Mutating an antibody Fv against a BrnT family toxin

The surface this binder covers is a stretch of beta sheet on a BrnT family toxin from Caulobacterales, together with a charged loop and parts of the nearby helices. Every structure and binding call here comes from prediction, and none has been measured.

Target sequence: MKVGFDPGKDASNRAKHGLSLADADLGDWKAAFIALDDRRDYGEFRWYAYLPIDGRVHVAIYTERGDVTWMISLRRANAREVRKYDELRRR

Starting Fv: VH: EVQLVESGGGLVQPGGSLRLSCAASGFTFGSSEMHWVRQAPGKGLEWVAYINVFFGITYYADSVKGRFTISADTSKNTAYLQMNSLRAEDTAVYYCARDIPYKRGKDFGMDYWGQGTLVTVSS VL: DIQMTQSPSSLSASVGDRVTITCRASQSTEIVLAWYQQKPGKAPKLLIYSTKKLASGVPSRFSGSRSGTDFTLTISSLQPEDFATYYCQQSSGSFTYTFGQGTKVEIK

In silico complex, binder last:
Amino acid sequence: MKVGFDPGKDASNRAKHGLSLADADLGDWKAAFIALDDRRDYGEFRWYAYLPIDGRVHVAIYTERGDVTWMISLRRANAREVRKYDELRRR
Amino acid sequence: EVQLVESGGGLVQPGGSLRLSCAASGFTFGSSEMHWVRQAPGKGLEWVAYINVFFGITYYADSVKGRFTISADTSKNTAYLQMNSLRAEDTAVYYCARDIPYKRGKDFGMDYWGQGTLVTVSS
Amino acid sequence: DIQMTQSPSSLSASVGDRVTITCRASQSTEIVLAWYQQKPGKAPKLLIYSTKKLASGVPSRFSGSRSGTDFTLTISSLQPEDFATYYCQQSSGSFTYTFGQGTKVEIK
């Protein structure tokens, strides 16, 4: 997949969460759970995903720009989010 | 193969309630997005409700807000539409439909539909 | 809500004709469209998803396009099985999935 991001957002994400936005490219998107991010009207589609990376669930916020997955933030999921992910993955 | 089977339609008086079911098979229901769409006799299609099954996020048409509730039970692979305070103008065939799966962005379309179930609201 | 104004409401055409159906969005927000075909007594069938992508099993004579707030379904050479009613449906960041009013395509 093709991943893009703003370098300033990447620096901020690394400072806040210890992760590069580029790490989303390592994610298992076939196993991701995704919804439209409806917290405000951004004037564009924004997406919210529970995304496994190296067997650990993460929370990704992103948009699409052409064929590029444009990353906005990436963090490790908390215990409650991991539990919800695991529960629904099991069926 | 993907199948969606609606049930629960019937005749009900105004002010009454009815619960529709949409039994799903042939795909991963827990990560799906589902819709209800209705069609009054001789009329066009009207979107009613949406659910993202994993997140439990729901949206409703203004015509049904506060009266209808969409929900899902992943243990039964079934979506529901609880219809309360029914009115004559709610008379329609109700379809459930799946939004296309495996999207990471703005892809959209309802690729599988059930056969529909008739709801008649009449005095 | 974003309103989709579909036109025409009906049309008459002959086999082999080029048919064009338009849906106009009430706002210029980012919008994605689907197109459906419905025959009497049947559930709708997806033709075009994501504005211009052809659904599986749909003949290539169907195509979707966009110019500004105008979205178009084109049938390049109408076939006997294409006499049906056609609907557009929008998805947008406004969190609604509104249908157009429909276009009935009838034999001339």

Residues are numbered sequentially along each chain, without an antibody numbering scheme. Each mutant is built on the best design so far, which I call the template. The starting template has no reliably predicted position on the toxin.

For the heavy Asn52→Arg/heavy Phe54→Arg/light Ser91→Ala mutant, we'd expect weaker binding than the template's. It puts two long, positive side chains into CDR-H2 and removes a hydroxyl from CDR-L3. Neither design docks convincingly, so contacts can't explain the result.

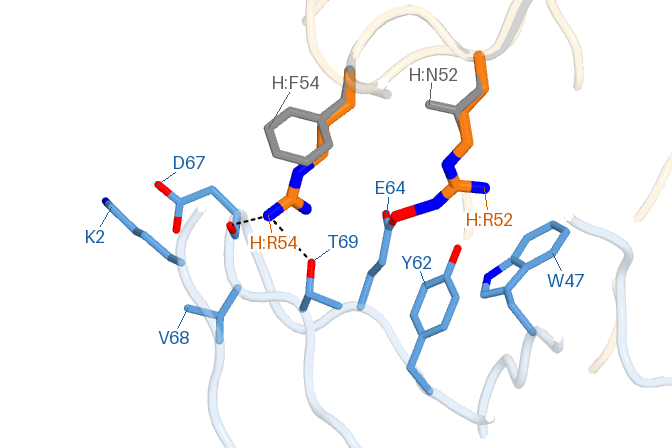
Heavy Phe54→Arg/Asn52→Arg near target Trp47, Tyr62 and Glu64, with the old binder laid onto the new pose, old side chains gray, new ones orange and target residues blue. These views use one predicted model apiece and draw its polar contacts as dashes; the description keeps to bonds found in a majority of the models.

With heavy Tyr59→Arg/light Ile31→Val/light Ser91→Pro in place, predicted binding is weaker than the template's. CDR-H2 trades a ring for a charge, CDR-L1 loses a little bulk and CDR-L3 gains a backbone constraint. The placement remains uncertain.

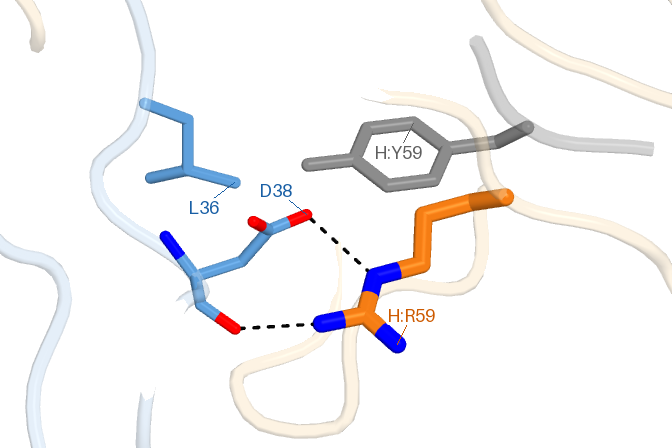
Heavy Tyr59→Arg beside target Leu36 and Asp38.

When you put heavy Phe54→Tyr/Arg104→Leu into the binder, predicted affinity falls. Adding a hydroxyl in CDR-H2 and removing a charge from CDR-H3 yields no dependable interface to inspect.

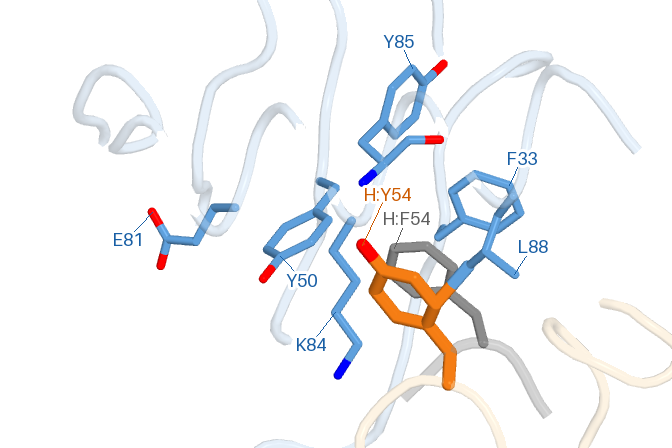
Heavy Phe54→Tyr with target Phe33, Tyr50, Lys84 and Leu88.

Benchmarked against the template, heavy Ser31→Asp/Phe54→Asp/Lys103→Val ranks lower for predicted binding. All three heavy loops become more negative, though without a trustworthy pose I can't blame any particular repulsion.

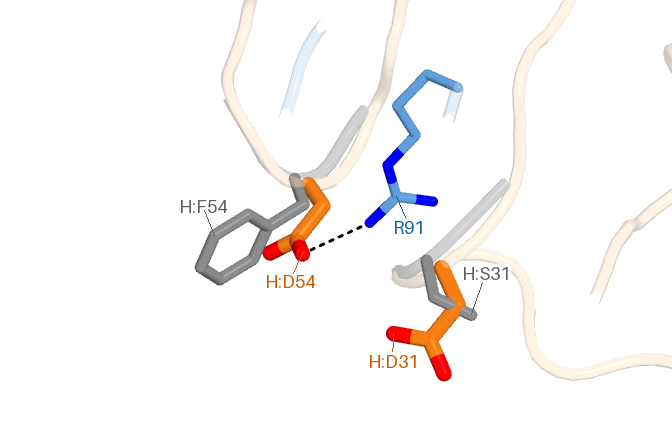
Heavy Phe54→Asp/Ser31→Asp near target Arg91, with the old binder laid onto the new pose.

The heavy Arg104→Gly/light Glu30→Asn/light Phe95→Pro mutant looks like a worse binder than the template in the prediction. It gives up two charges and a CDR-L3 ring, and still finds no settled position.

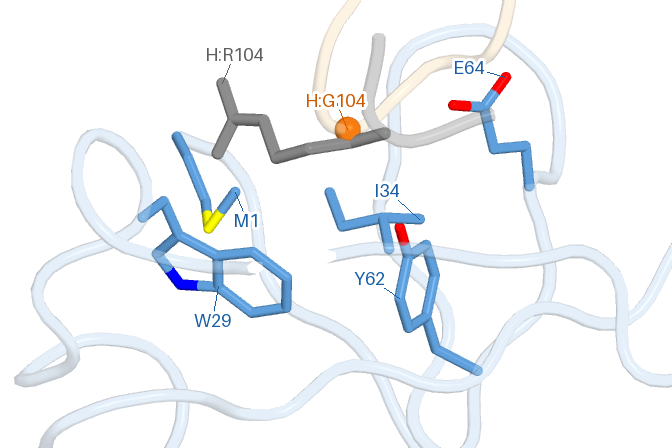
Heavy Arg104→Gly with target Trp29, Ile34 and Tyr62.

Should heavy Ser31→Asp/Phe54→Ile/Phe55→Gln be made, recognition of the target is expected to deteriorate. CDR-H1 gains an acid and CDR-H2 loses its adjacent phenyl rings, but the docking is too uncertain to say which matters.

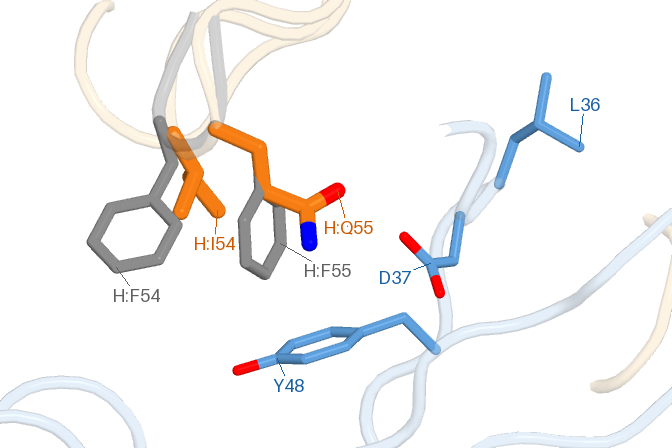
Heavy Phe55→Gln/Phe54→Ile near target Leu36, Asp37 and Tyr48, with the old binder laid onto the new pose.

For heavy Ser31→Arg/Phe55→Tyr, we'd expect weaker binding than the template's. Here CDR-H1 gains a bulky positive charge while CDR-H2 stays aromatic, and again no credible pose emerges.

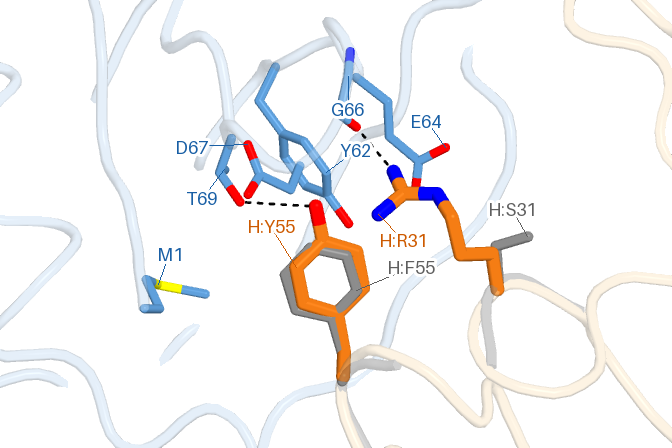
Heavy Phe55→Tyr/Ser31→Arg near target Tyr62, Glu64 and Asp67, with the old binder laid onto the new pose.

With heavy Phe55→Met/light Val32→Thr in place, modelled binding is weaker than the template's. A flexible chain replaces a flat ring and CDR-L1 becomes more polar, with no reliable contacts to interpret.

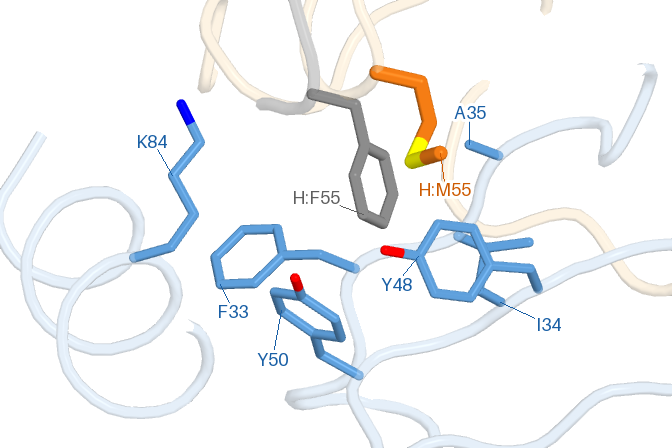
Heavy Phe55→Met with target Phe33, Ala35, Tyr48 and Tyr50.

When you put heavy Phe54→Leu/heavy Tyr59→Phe/light Glu30→Ala into the binder, computed affinity falls. Losing a ring, a hydroxyl and a carboxylate leaves the pose unresolved, and the starting design remains the template.

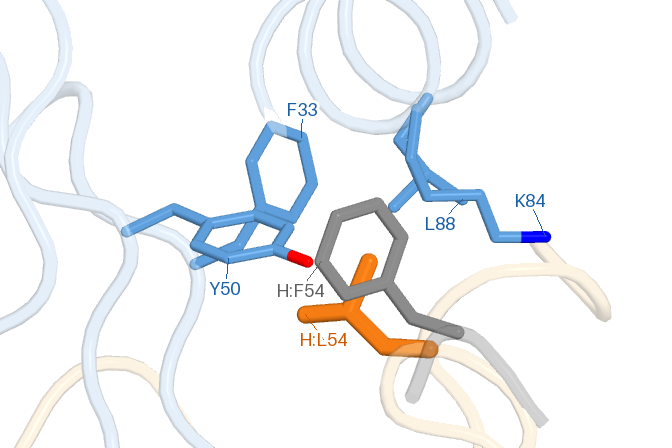
Heavy Phe54→Leu near target Phe33, Tyr50, Lys84 and Leu88, with the old binder laid onto the new pose.

Benchmarked against the template, heavy Ile57→Asn/heavy Tyr102→Trp/light Glu30→Lys ranks higher for predicted binding, and the Fv now has a definite pose. Heavy Asn57 in CDR-H2 hydrogen-bonds to target Asp38, which an isoleucine side chain cannot do. Heavy Trp102 in CDR-H3 rests against target Lys30, and light Lys30 in CDR-L1 lies on target Phe45. That target loop also carries Asp41 and Glu44, so lysine plausibly suits it better than glutamate. Earlier mutants that removed this glutamate fared worse, however, and no single mutation can take the credit. All three go into the template.

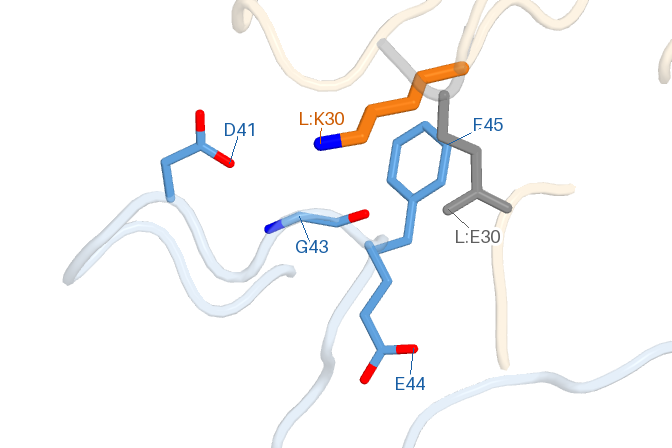
Light Glu30→Lys beside target Asp41, Gly43, Glu44 and Phe45.

The heavy Ser31→Ile/Lys103→Arg mutant looks like a far better binder than the template in the prediction. Heavy Ser31 touches only target Phe33, whereas isoleucine also reaches Ile34 and Ala35 along the strand and Leu88 on a helix. A branched hydrocarbon is a natural match for that greasy patch. At heavy 103, lysine grazes target Ile34, and arginine adds only glancing contact with Trp29 and Tyr62, so isoleucine seems the likelier contributor, though it isn't tested alone.

The pose also shifts. Heavy Asn52 exchanges its hydrogen bond to the target Ile34 backbone for bonds to the Leu36 backbone and Asp38. Heavy Thr28 meets target Phe33, while heavy Phe54 leaves that ring and loses its backbone hydrogen bond to target Lys84. Both mutations are carried forward.

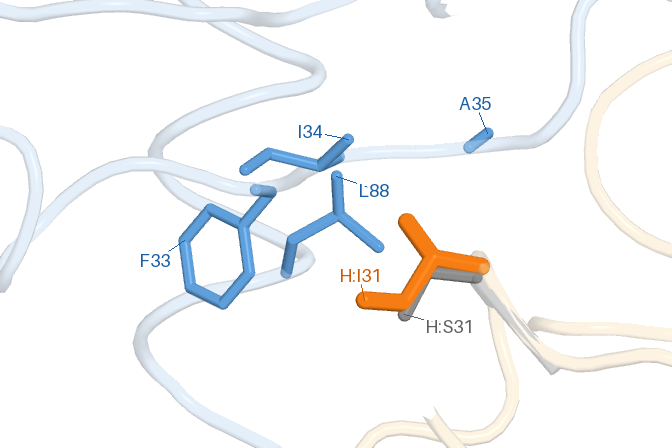
Heavy Ser31→Ile with target Phe33, Ile34, Ala35 and Leu88, with the old binder laid onto the new pose.

Should heavy Thr28→Ala/heavy Tyr59→Gln/light Phe95→Leu be made, recognition is predicted to deteriorate sharply. In the template, heavy Thr28 sits against target Phe33 and Leu88, heavy Tyr59 brushes target Asp38, and light Phe95 covers target Leu36. All three side chains shrink, and the mutant can no longer be placed reliably. Thinning the packing at several sites at once is a plausible cause. The template stays.

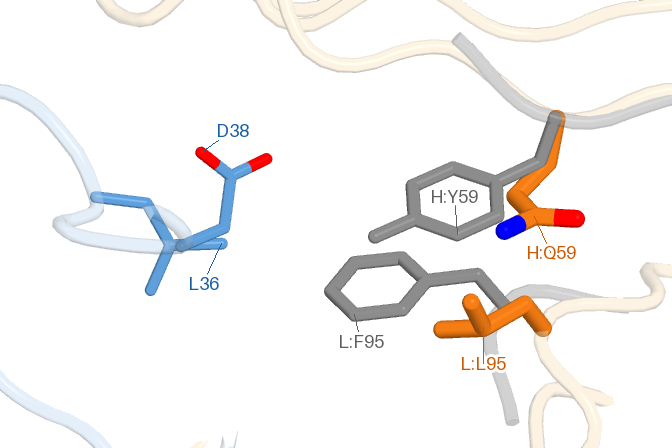
Light Phe95→Leu/heavy Tyr59→Gln near target Leu36 and Asp38, with the mutant laid onto the template's pose.

For heavy Glu33→Tyr/Phe54→Tyr/Lys106→Asn, we'd expect much weaker binding than the template's. Heavy Tyr33 keeps glutamate's contact with target Leu36 and adds a hydrogen bond to its backbone. Heavy Phe54 nestles against target Ala35, Tyr48 and Tyr50; tyrosine there keeps Ala35, reaches Lys84 and hydrogen-bonds to Tyr50, but loses Tyr48. Heavy Lys106 spans target Phe45 and Trp47, while the shorter asparagine reaches only Phe45.

Elsewhere, heavy Tyr50 and Tyr59 gain hydrogen bonds to target Asp38, but heavy Thr28 comes off target Phe33 and heavy Trp102 off target Ile34. My reading is that the new hydrogen bonds, which must compete with water, don't repay the lost nonpolar packing. None of these mutations is kept.

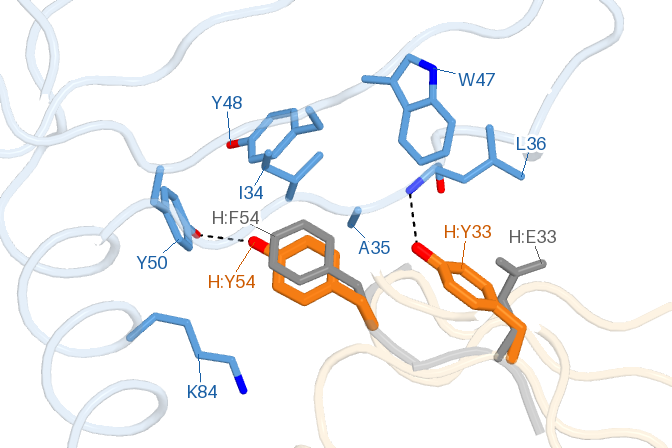
Heavy Phe54→Tyr/Glu33→Tyr with target Ala35, Leu36, Tyr48, Tyr50 and Lys84.

With heavy Pro101→Asp/heavy Asp111→Ala/light Gly93→Pro in place, predicted binding is stronger than the template's. Light Gly93 in CDR-L3 has no consistent contact, whereas proline fits against target Gly43, Glu44 and Phe45. Its ring offers a compact nonpolar surface and may also steady the loop. Neither CDR-H3 position holds a target contact before or after, so any contribution from them is probably indirect.

Meanwhile, heavy Glu33 gains a hydrogen bond to the target Leu36 backbone, heavy Phe54 reaches target Lys84, and light Val32 meets target Phe45. Heavy Phe55 lets go of target Leu36 and Asp37, and heavy Trp102 of target Ile34. This mutant becomes the template.

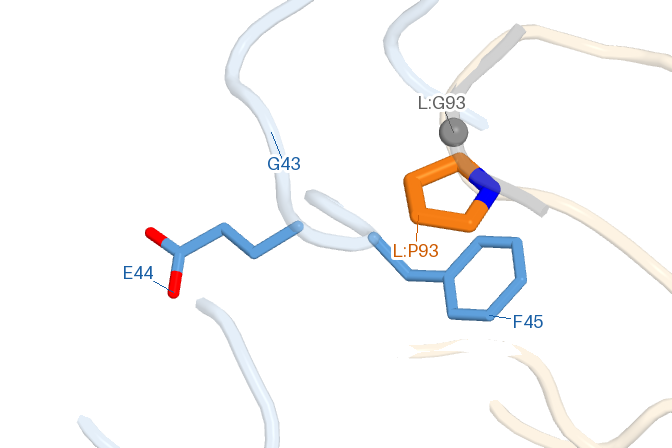
Light Gly93→Pro beside target Gly43, Glu44 and Phe45, with the old binder laid onto the new pose.

When you put heavy Asp107→Leu/light Leu33→Val/light Thr51→Ser into the binder, predicted affinity roughly holds. These positions, in CDR-H3, CDR-L1 and CDR-L2, make no lasting contact with the toxin in either form, which may be why even losing a charge matters little. The template is unchanged.

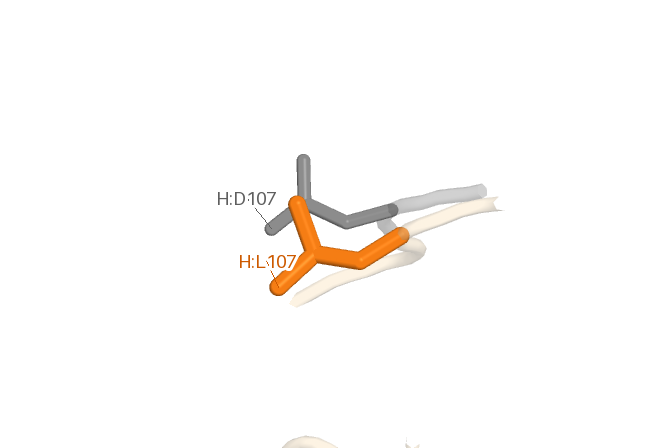
Heavy Asp107→Leu, with no target residue close enough to draw.

Benchmarked against the template, heavy Tyr50→Asn/Asn52→Phe/Phe108→Leu ranks far lower for predicted binding. Heavy Asn52 hydrogen-bonds to the target Leu36 backbone and Asp38. Phenylalanine can't do that, and leans on target Ala35, Leu36 and Trp47 instead. Heavy Ile31 loses target Ile34 and Ala35, perhaps because the added bulk displaces it. Heavy Leu108 keeps the old ring's contact with target Phe45 but misses Trp47, and heavy Asn50 drops tyrosine's faint contact with target Leu36. Hydrogen bonding and packing suffer together, so the blame can't be divided. The template stands.

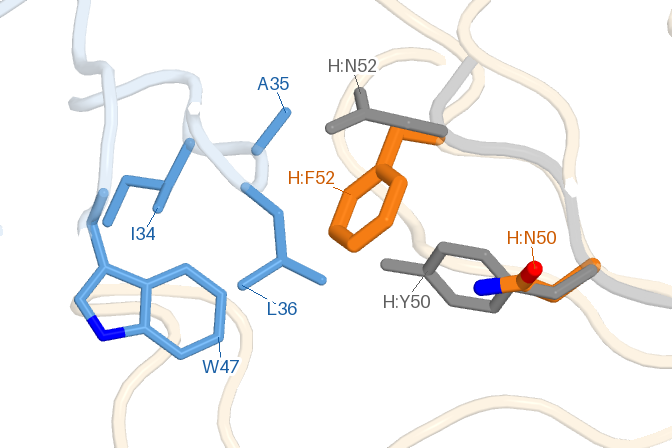
Heavy Asn52→Phe/Tyr50→Asn near target Ile34, Ala35, Leu36 and Trp47, with the old binder laid onto the new pose.

The heavy Thr28→Phe/Phe54→Tyr/Phe55→Leu mutant looks like a far worse binder than the template in the prediction. In the template, heavy Thr28 contacts target Phe33 and Leu88, heavy Phe54 sits among target Ala35, Tyr48, Tyr50 and Lys84, and heavy Phe55 lies on target Arg39 and Tyr48. Extra bulk, an added hydroxyl or the loss of a flat ring could each upset that fit, but the mutant has no dependable pose to show which does. It is set aside.

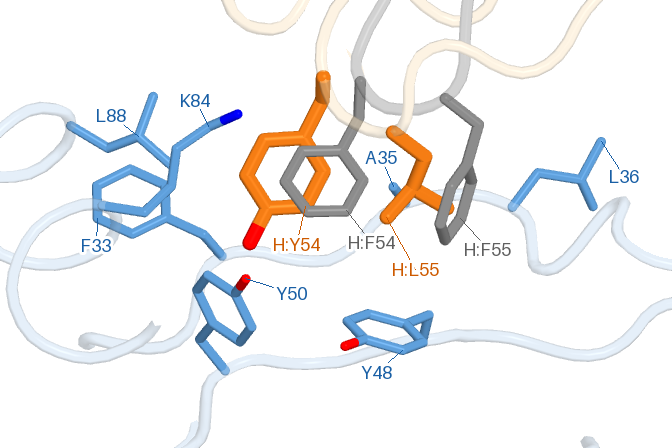
Heavy Phe54→Tyr/Phe55→Leu with target Ala35, Leu36, Tyr48, Tyr50 and Lys84.

The best design overall therefore carries heavy Ser31→Ile/Ile57→Asn/Pro101→Asp/Tyr102→Trp/Lys103→Arg/Asp111→Ala and light Glu30→Lys/Gly93→Pro. It is predicted to bind far better than the start, with a confidently modelled interface.

Final Fv: VH: EVQLVESGGGLVQPGGSLRLSCAASGFTFGISEMHWVRQAPGKGLEWVAYINVFFGNTYYADSVKGRFTISADTSKNTAYLQMNSLRAEDTAVYYCARDIDWRRGKDFGMAYWGQGTLVTVSS VL: DIQMTQSPSSLSASVGDRVTITCRASQSTKIVLAWYQQKPGKAPKLLIYSTKKLASGVPSRFSGSRSGTDFTLTISSLQPEDFATYYCQQSSPSFTYTFGQGTKVEIK

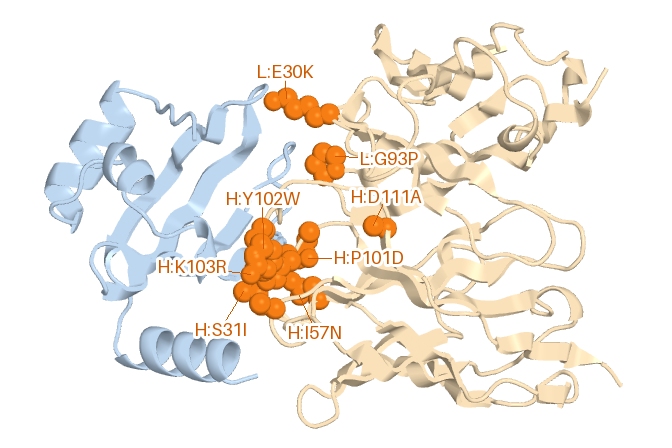
The whole final complex, with the target pale blue, the binder pale orange and side chains that differ from the start as orange spheres.

The predictions favor a binder that covers the toxin's exposed strands with nonpolar surface. That means a branched hydrophobe at heavy 31 and a modest threonine at heavy 28 for target Phe33 and Leu88, with phenylalanines at heavy 54 and 55 around target Tyr48. Beside these, they favor hydrogen-bonding side chains: heavy Glu33 and Asn52 for the target Leu36 backbone, and heavy Asn52, Asn57 and Tyr59 for target Asp38. Light Phe95 lies over target Leu36, Asp38 and Arg40, and the backbone of heavy framework Thr74 bonds to target Arg91.

Around target Phe45 and Trp47, the preferred arrangement has a long side chain at heavy 106 and an aromatic at heavy 108. Compact light Val32 and Pro93 meet target Phe45, with light Lys30 next to target Glu44.

Because the mutations come in groups, the warnings for individual positions are inferences. Still, the predictions favor leaving heavy Phe54, heavy Phe55 and light Phe95 alone, since every mutant that changes one fares worse, even with tyrosine at heavy 54. They also argue against charge at heavy 31, a bulky hydrophobe at heavy 52, shortening the side chains that reach target Trp47, and giving up packing for extra hydrogen bonds.